Side-chain substitutions in a minibinder against an ArnR1-like protein

The target is an ArnR1-like winged helix-turn-helix domain-containing protein from Opitutae.

Target sequence: MTPQKSQLAFQLKTLFMGSDGTIPESYARTVDKKQLAAWIKEGLIAHRRAEKLYALTPKGEARIK

Starting binder sequence: SLREAEAIVARAIRELEKLPAEGITEHVAVEAVSNAAIEVTKLGGVSLQDQKRLFKDFLDFIYRISNVPKSFLDILGQDFVDYLEDLQ

Predicted starting complex, target first:
Amino acid sequence: MTPQKSQLAFQLKTLFMGSDGTIPESYARTVDKKQLAAWIKEGLIAHRRAEKLYALTPKGEARIK
Amino acid sequence: SLREAEAIVARAIRELEKLPAEGITEHVAVEAVSNAAIEVTKLGGVSLQDQKRLFKDFLDFIYRISNVPKSFLDILGQDFVDYLEDLQ
Repeated sequence: MTPQKSQLAFQLKTLFMGSDGTIPESYARTVDKKQLAAWIKEGLIAHRRAEKLYALTPKGEARIK
Repeated sequence: SLREAEAIVARAIRELEKLPAEGITEHVAVEAVSNAAIEVTKLGGVSLQDQKRLFKDFLDFIYRISNVPKSFLDILGQDFVDYLEDLQ
């Protein structure tokens, strides 16, 4: 088990915990910006800029199980 | 070391104490626990059992000073335990 894979799953899972799969941009303010950008690039989350939301994608849901 | 891990959690507790009970929402609790958990696990040199106990005490504290449901905190606690065990 790689520490980076386990940390990613934990961070992503806890970030969206208790949500309907969307969170306001402000919820991610403490997330490292390079990490946040990587999640978007990998398609784990989508940035809905007009709505000021991040949304967990089906790929992201599968990643956190 | 355990002393360093305790200091990380103590700092997180002090930040939460600045808020009224209503200000410690589910997100605020998750953010505090998640950030502290990542810092503590990156330290190294703290046993699995010590980390579990430290974070159980942290979650108990959050329950005492907030209106966050115990069921939510129990799920958060289990997510942390699962994370620790994945690191083994």

All structures and outcomes here come from a prediction model, not from measurement, and real binding may differ.

What happens with D79P, in the binder's fourth helix?

Result: The variant scores far below the starting design, which remains the running best. D79 forms a salt bridge with target K13, whereas the proline variant cannot be placed reliably on the target. Proline lacks a backbone amide hydrogen and probably disrupts this helix.

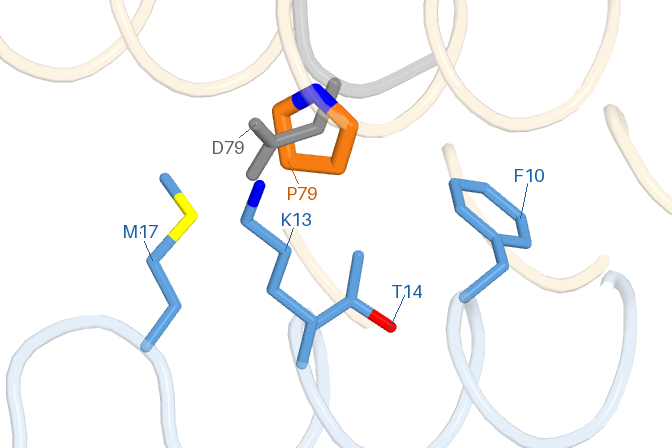
D79P with target F10, K13, T14 and M17, showing the old side chain in gray, the new in orange and target residues in blue. These views use one predicted model apiece and draw its polar contacts as dashes; some don't hold up in repeat predictions, and the text doesn't count them.

How does F80V, at the next binder position, fare?

Result: It is predicted to be advantageous, and the variant becomes the running best. Both side chains rest against target F10. The smaller valine may keep this hydrophobic contact with less crowding.

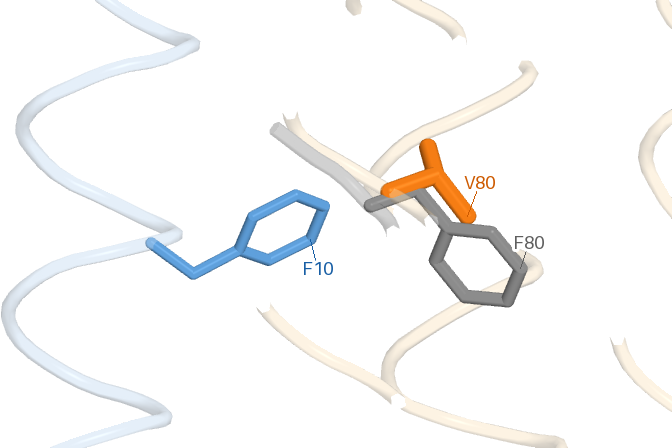
F80V beside target F10.

What does V30H do in the binder's second helix?

Result: It is expected to reduce affinity greatly and is dropped. V30 lies against target T14, and with histidine the model finds no convincing complex. A bulky polar ring seems ill suited to this site.

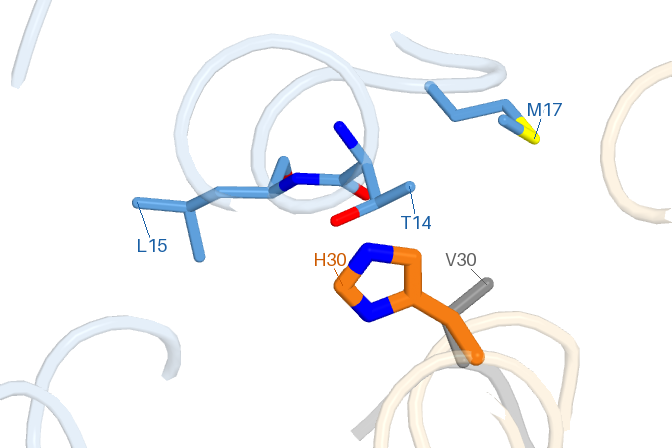
V30H with target T14, L15 and M17.

What follows from Y83Q in the binder's fourth helix?

Result: The variant is far inferior by the score, so tyrosine stays. Y83 spans target S6, Q7 and F10, while glutamine leaves the binder's placement uncertain. A flexible amide probably cannot replace the ring's broad packing surface.

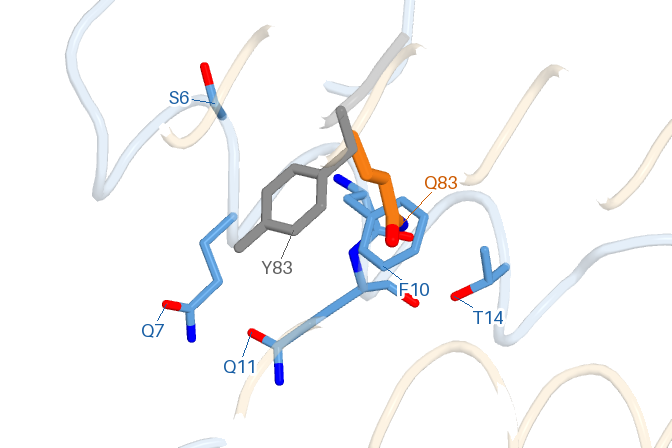
Y83Q overlaid on the earlier design's pose, with target S6, Q7, F10, Q11 and T14.

What if the binder takes E31R in its second helix together with Y83F?

Result: The pair is predicted to be tolerated, with no clear gain, and is not kept. R31 preserves the glutamate's hydrogen bond to target T30 but shifts its packing from there to target L15. F83 covers the same three target residues as tyrosine, suggesting that the ring matters more than the hydroxyl.

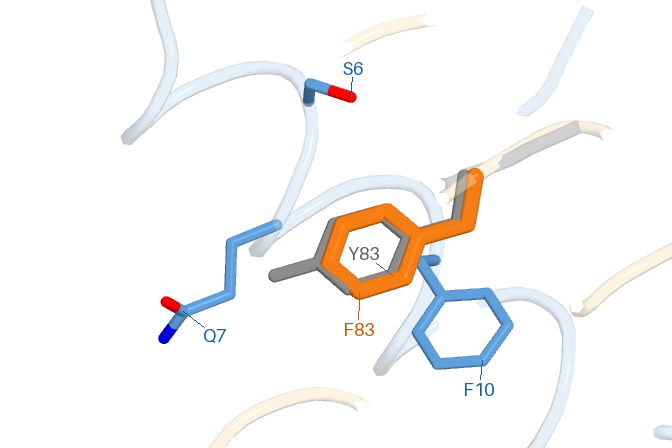
Y83F with target S6, Q7 and F10.

How do E31H and K42N, both in the binder's second helix, fare together?

Result: They score below the running best and are set aside. H31 still hydrogen-bonds to target T30, and binder position 42 only grazes target Q7 either way. Target M17 trades a contact with binder I75 for one with D79. These changes do not clearly explain the decline, and neither substitution can be blamed alone.

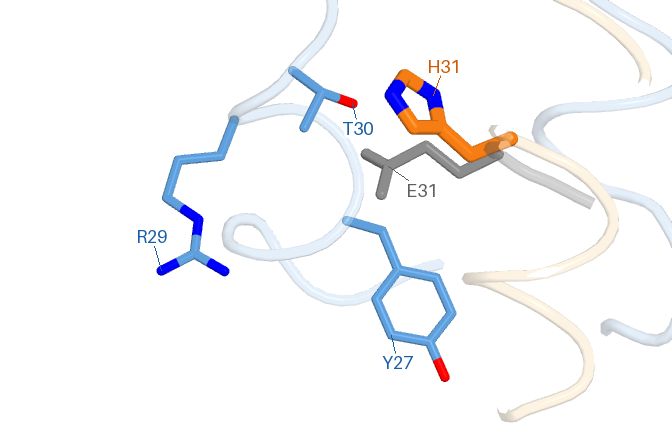
E31H with target Y27, R29 and T30.

What is the effect of L76G in the binder's fourth helix?

Result: It is predicted to be damaging, so leucine stays. L76 makes a hydrophobic contact with target M17, which glycine hardly reaches. The lost packing is a likely cause, and glycine may also loosen the helix.

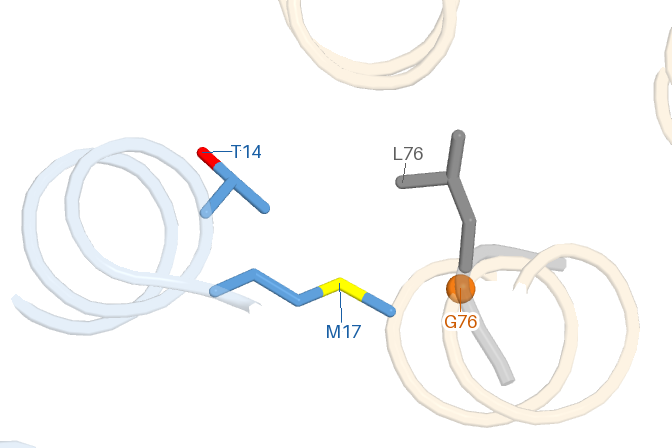
L76G with target T14 and M17.

What about N35T in the binder's second helix?

Result: The variant scores about level with the running best and is not adopted. N35 only brushes target T30, and threonine has no consistent partner, so this position appears to contribute little.

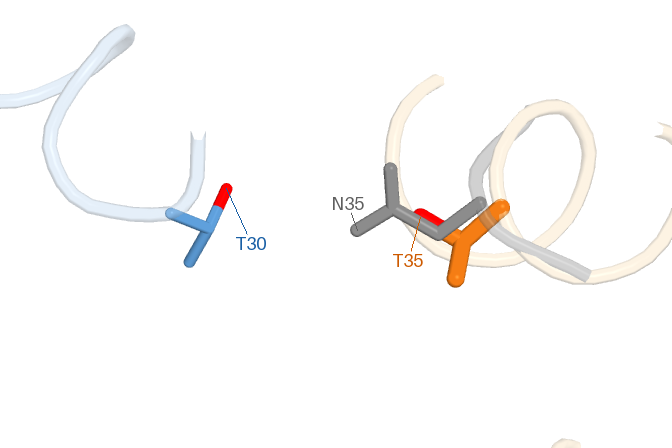
N35T and target T30.

What does D86H do near the binder's C-terminus?

Result: It is expected to reduce affinity, and aspartate is retained. In the running best, D86 has only marginal contact with target M1 and S6, whereas histidine settles against both. The contacts do not explain the loss, but they show that extra packing need not improve a design.

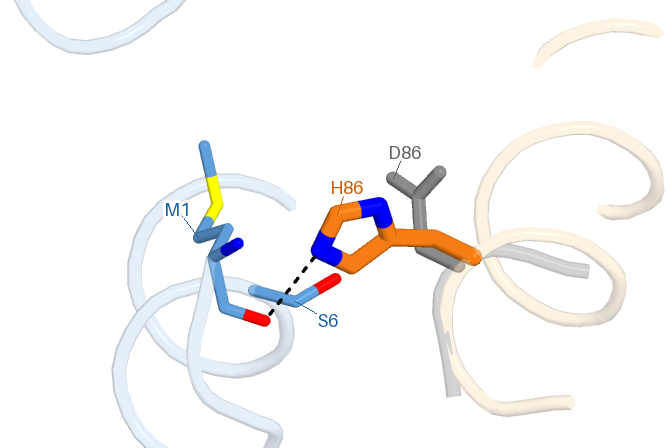
D86H with target M1 and S6.

What happens when the binder combines A37L in its second helix with Y83A?

Result: The variant falls far below the running best and is discarded. A37 and Y83 both meet target F10, and after the change no dependable binding arrangement emerges. Removing the ring could be enough, as Y83Q suggests, though leucine might also crowd target F10.

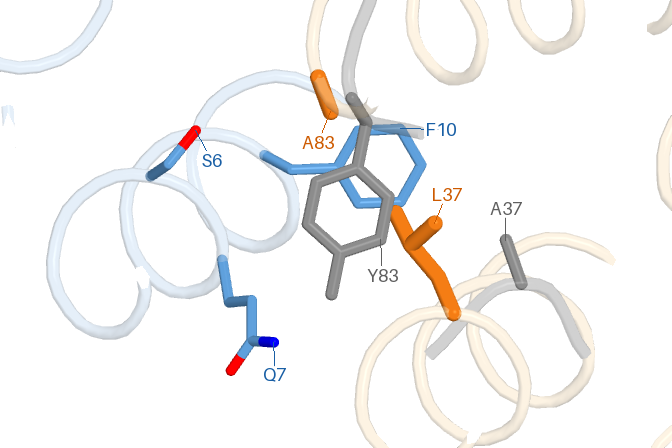
Y83A and A37L with target S6, Q7 and F10.

How does H27F fare in the binder's second helix?

Result: It is inferior by the score and is not carried forward. Either ring lies against target Y27, so the contacts offer no clear reason. Histidine's polarity or smaller size may suit the site better.

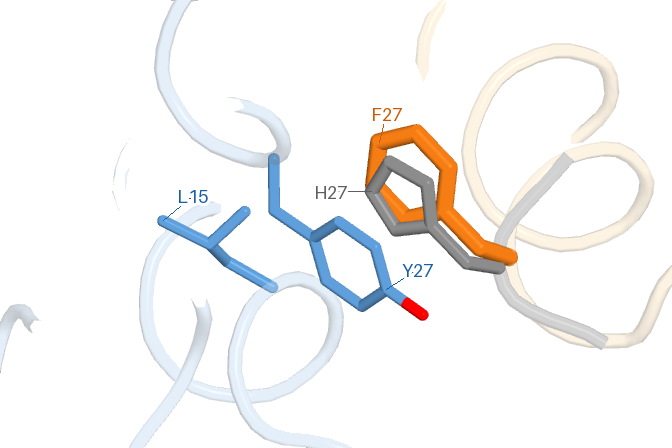
Binder H27F with target L15 and Y27.

What comes of I75E in the binder's fourth helix?

Result: It is expected to enhance affinity and joins F80V in the running best. Isoleucine leans on target M17, while glutamate only skims it in this prediction, so packing does not account for the gain. A charged side chain may be more comfortable here if the position is partly exposed to water.

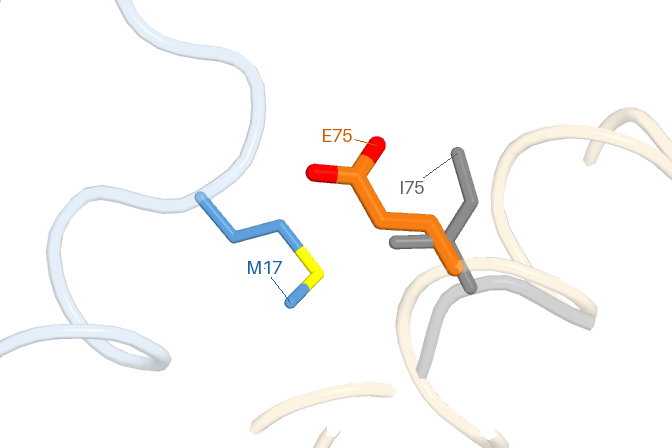
I75E beside target M17.

What if I38T and L76F change both of the binder's contacting helices at once?

Result: The pair is predicted to be severely damaging, and neither is kept. I38 nestles among target Q7, F10 and Q11, and L76 meets target M17, but the variant has no well-defined position on the target. Threonine may offer too little hydrophobic surface, or phenylalanine too much bulk. Their effects cannot be separated.

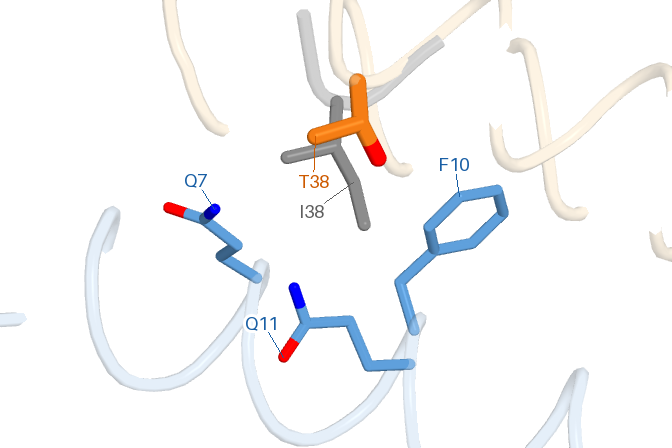
I38T with target Q7, F10 and Q11.

How does the binder respond to H27V?

Result: The variant scores far below the running best, so histidine stays. In the running best, H27 both rests against target Y27 and hydrogen-bonds to its backbone. Valine keeps only the packing, and a new hydrogen bond from binder D86 to target S6 does not compensate. Taken with H27F, this suggests that both the ring and its polar nitrogens are useful.

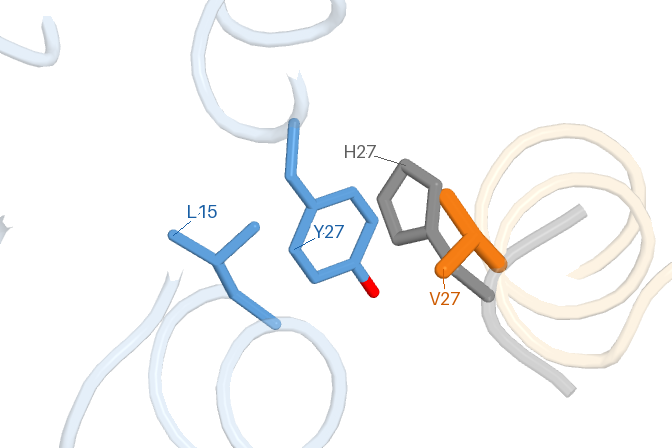
Binder H27V with target L15 and Y27.

What does L87V do at the end of the binder's fourth helix?

Result: It is predicted to be tolerated, leaving the running best unchanged. Leucine sits against target P3, while the shorter valine makes only glancing contact with target P3 and S6. Close packing here seems dispensable.

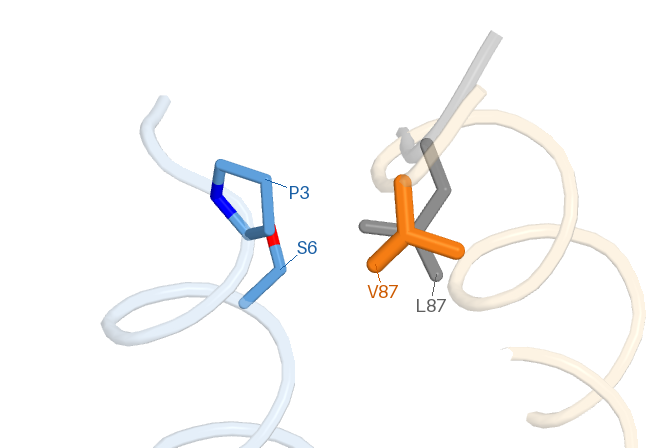
L87V with target P3 and S6.

How does the binder fare with V30I and D79A together?

Result: The variant is superior by the score, and both substitutions enter the running best. Beforehand, V30 contacts target T14 and M17, and D79 contacts target K13 and M17. I30 keeps only T14, and A79 keeps only K13, without the salt bridge. Binder L76 also gains a contact with target T14. Isoleucine may fill its space better and alanine may steady the helix, but neither can be credited alone. The outcome suggests that D79P suffers from the proline more than from the lost charge.

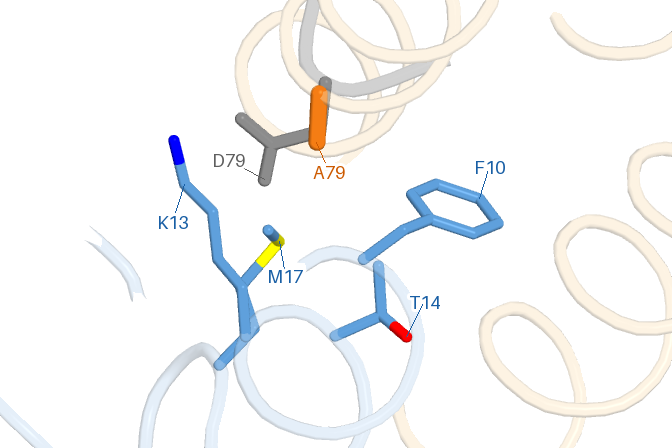
D79A with target F10, K13, T14 and M17.

What is the effect of E75D in the binder's fourth helix?

Result: Predicted affinity is about the same, and glutamate stays. E75 lies against target M17 in the running best, while the shorter aspartate scarcely reaches it. As with I75E, close contact from this position appears unnecessary.

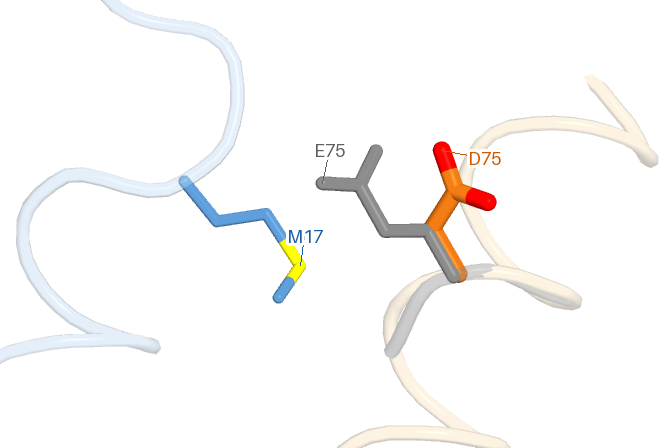
E75D beside target M17.

The best design overall carries V30I, I75E, D79A and F80V. It scores far above the start, and its interface is predicted with confidence.

Final binder sequence: SLREAEAIVARAIRELEKLPAEGITEHVAIEAVSNAAIEVTKLGGVSLQDQKRLFKDFLDFIYRISNVPKSFLDELGQAVVDYLEDLQ

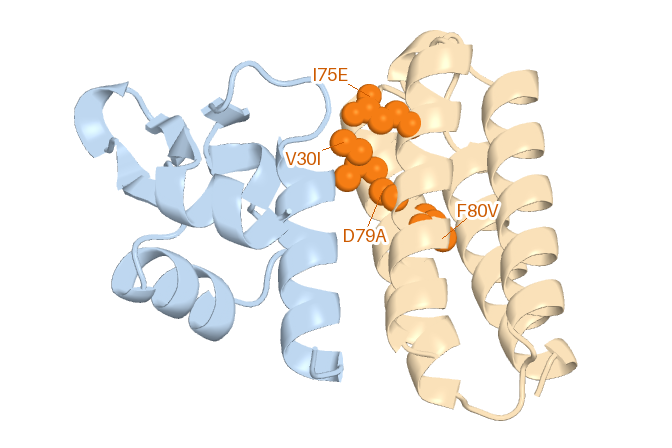
The final complex, with the target in pale blue, the binder in pale orange and side chains that differ from the start as orange spheres.

What does this target want from a binder?

The predictions favor two helices that surround target F10 with binder S34, A37, I38, V80 and Y83. Binder position 83 needs an aromatic ring, and position 80 does better with valine than phenylalanine. A37 and I38 are sensible to keep, although each is changed only as part of a pair. Around target T14 and M17, the favored design places hydrophobic I30, F72 and L76. Its polar contacts run from binder H27 to the backbone of target Y27, from binder E31 to target T30 and from binder D86 to target S6. Either acidic residue suits binder position 75, and alanine serves at 79 alongside I30, so a salt bridge to target K13 appears optional. Binder positions 35 and 87 accept the modest changes tried.

In the binder, the predictions disfavor proline at 79, glycine at 76, histidine at 30 or 86, loss of the ring at 83, and purely hydrophobic replacements for H27.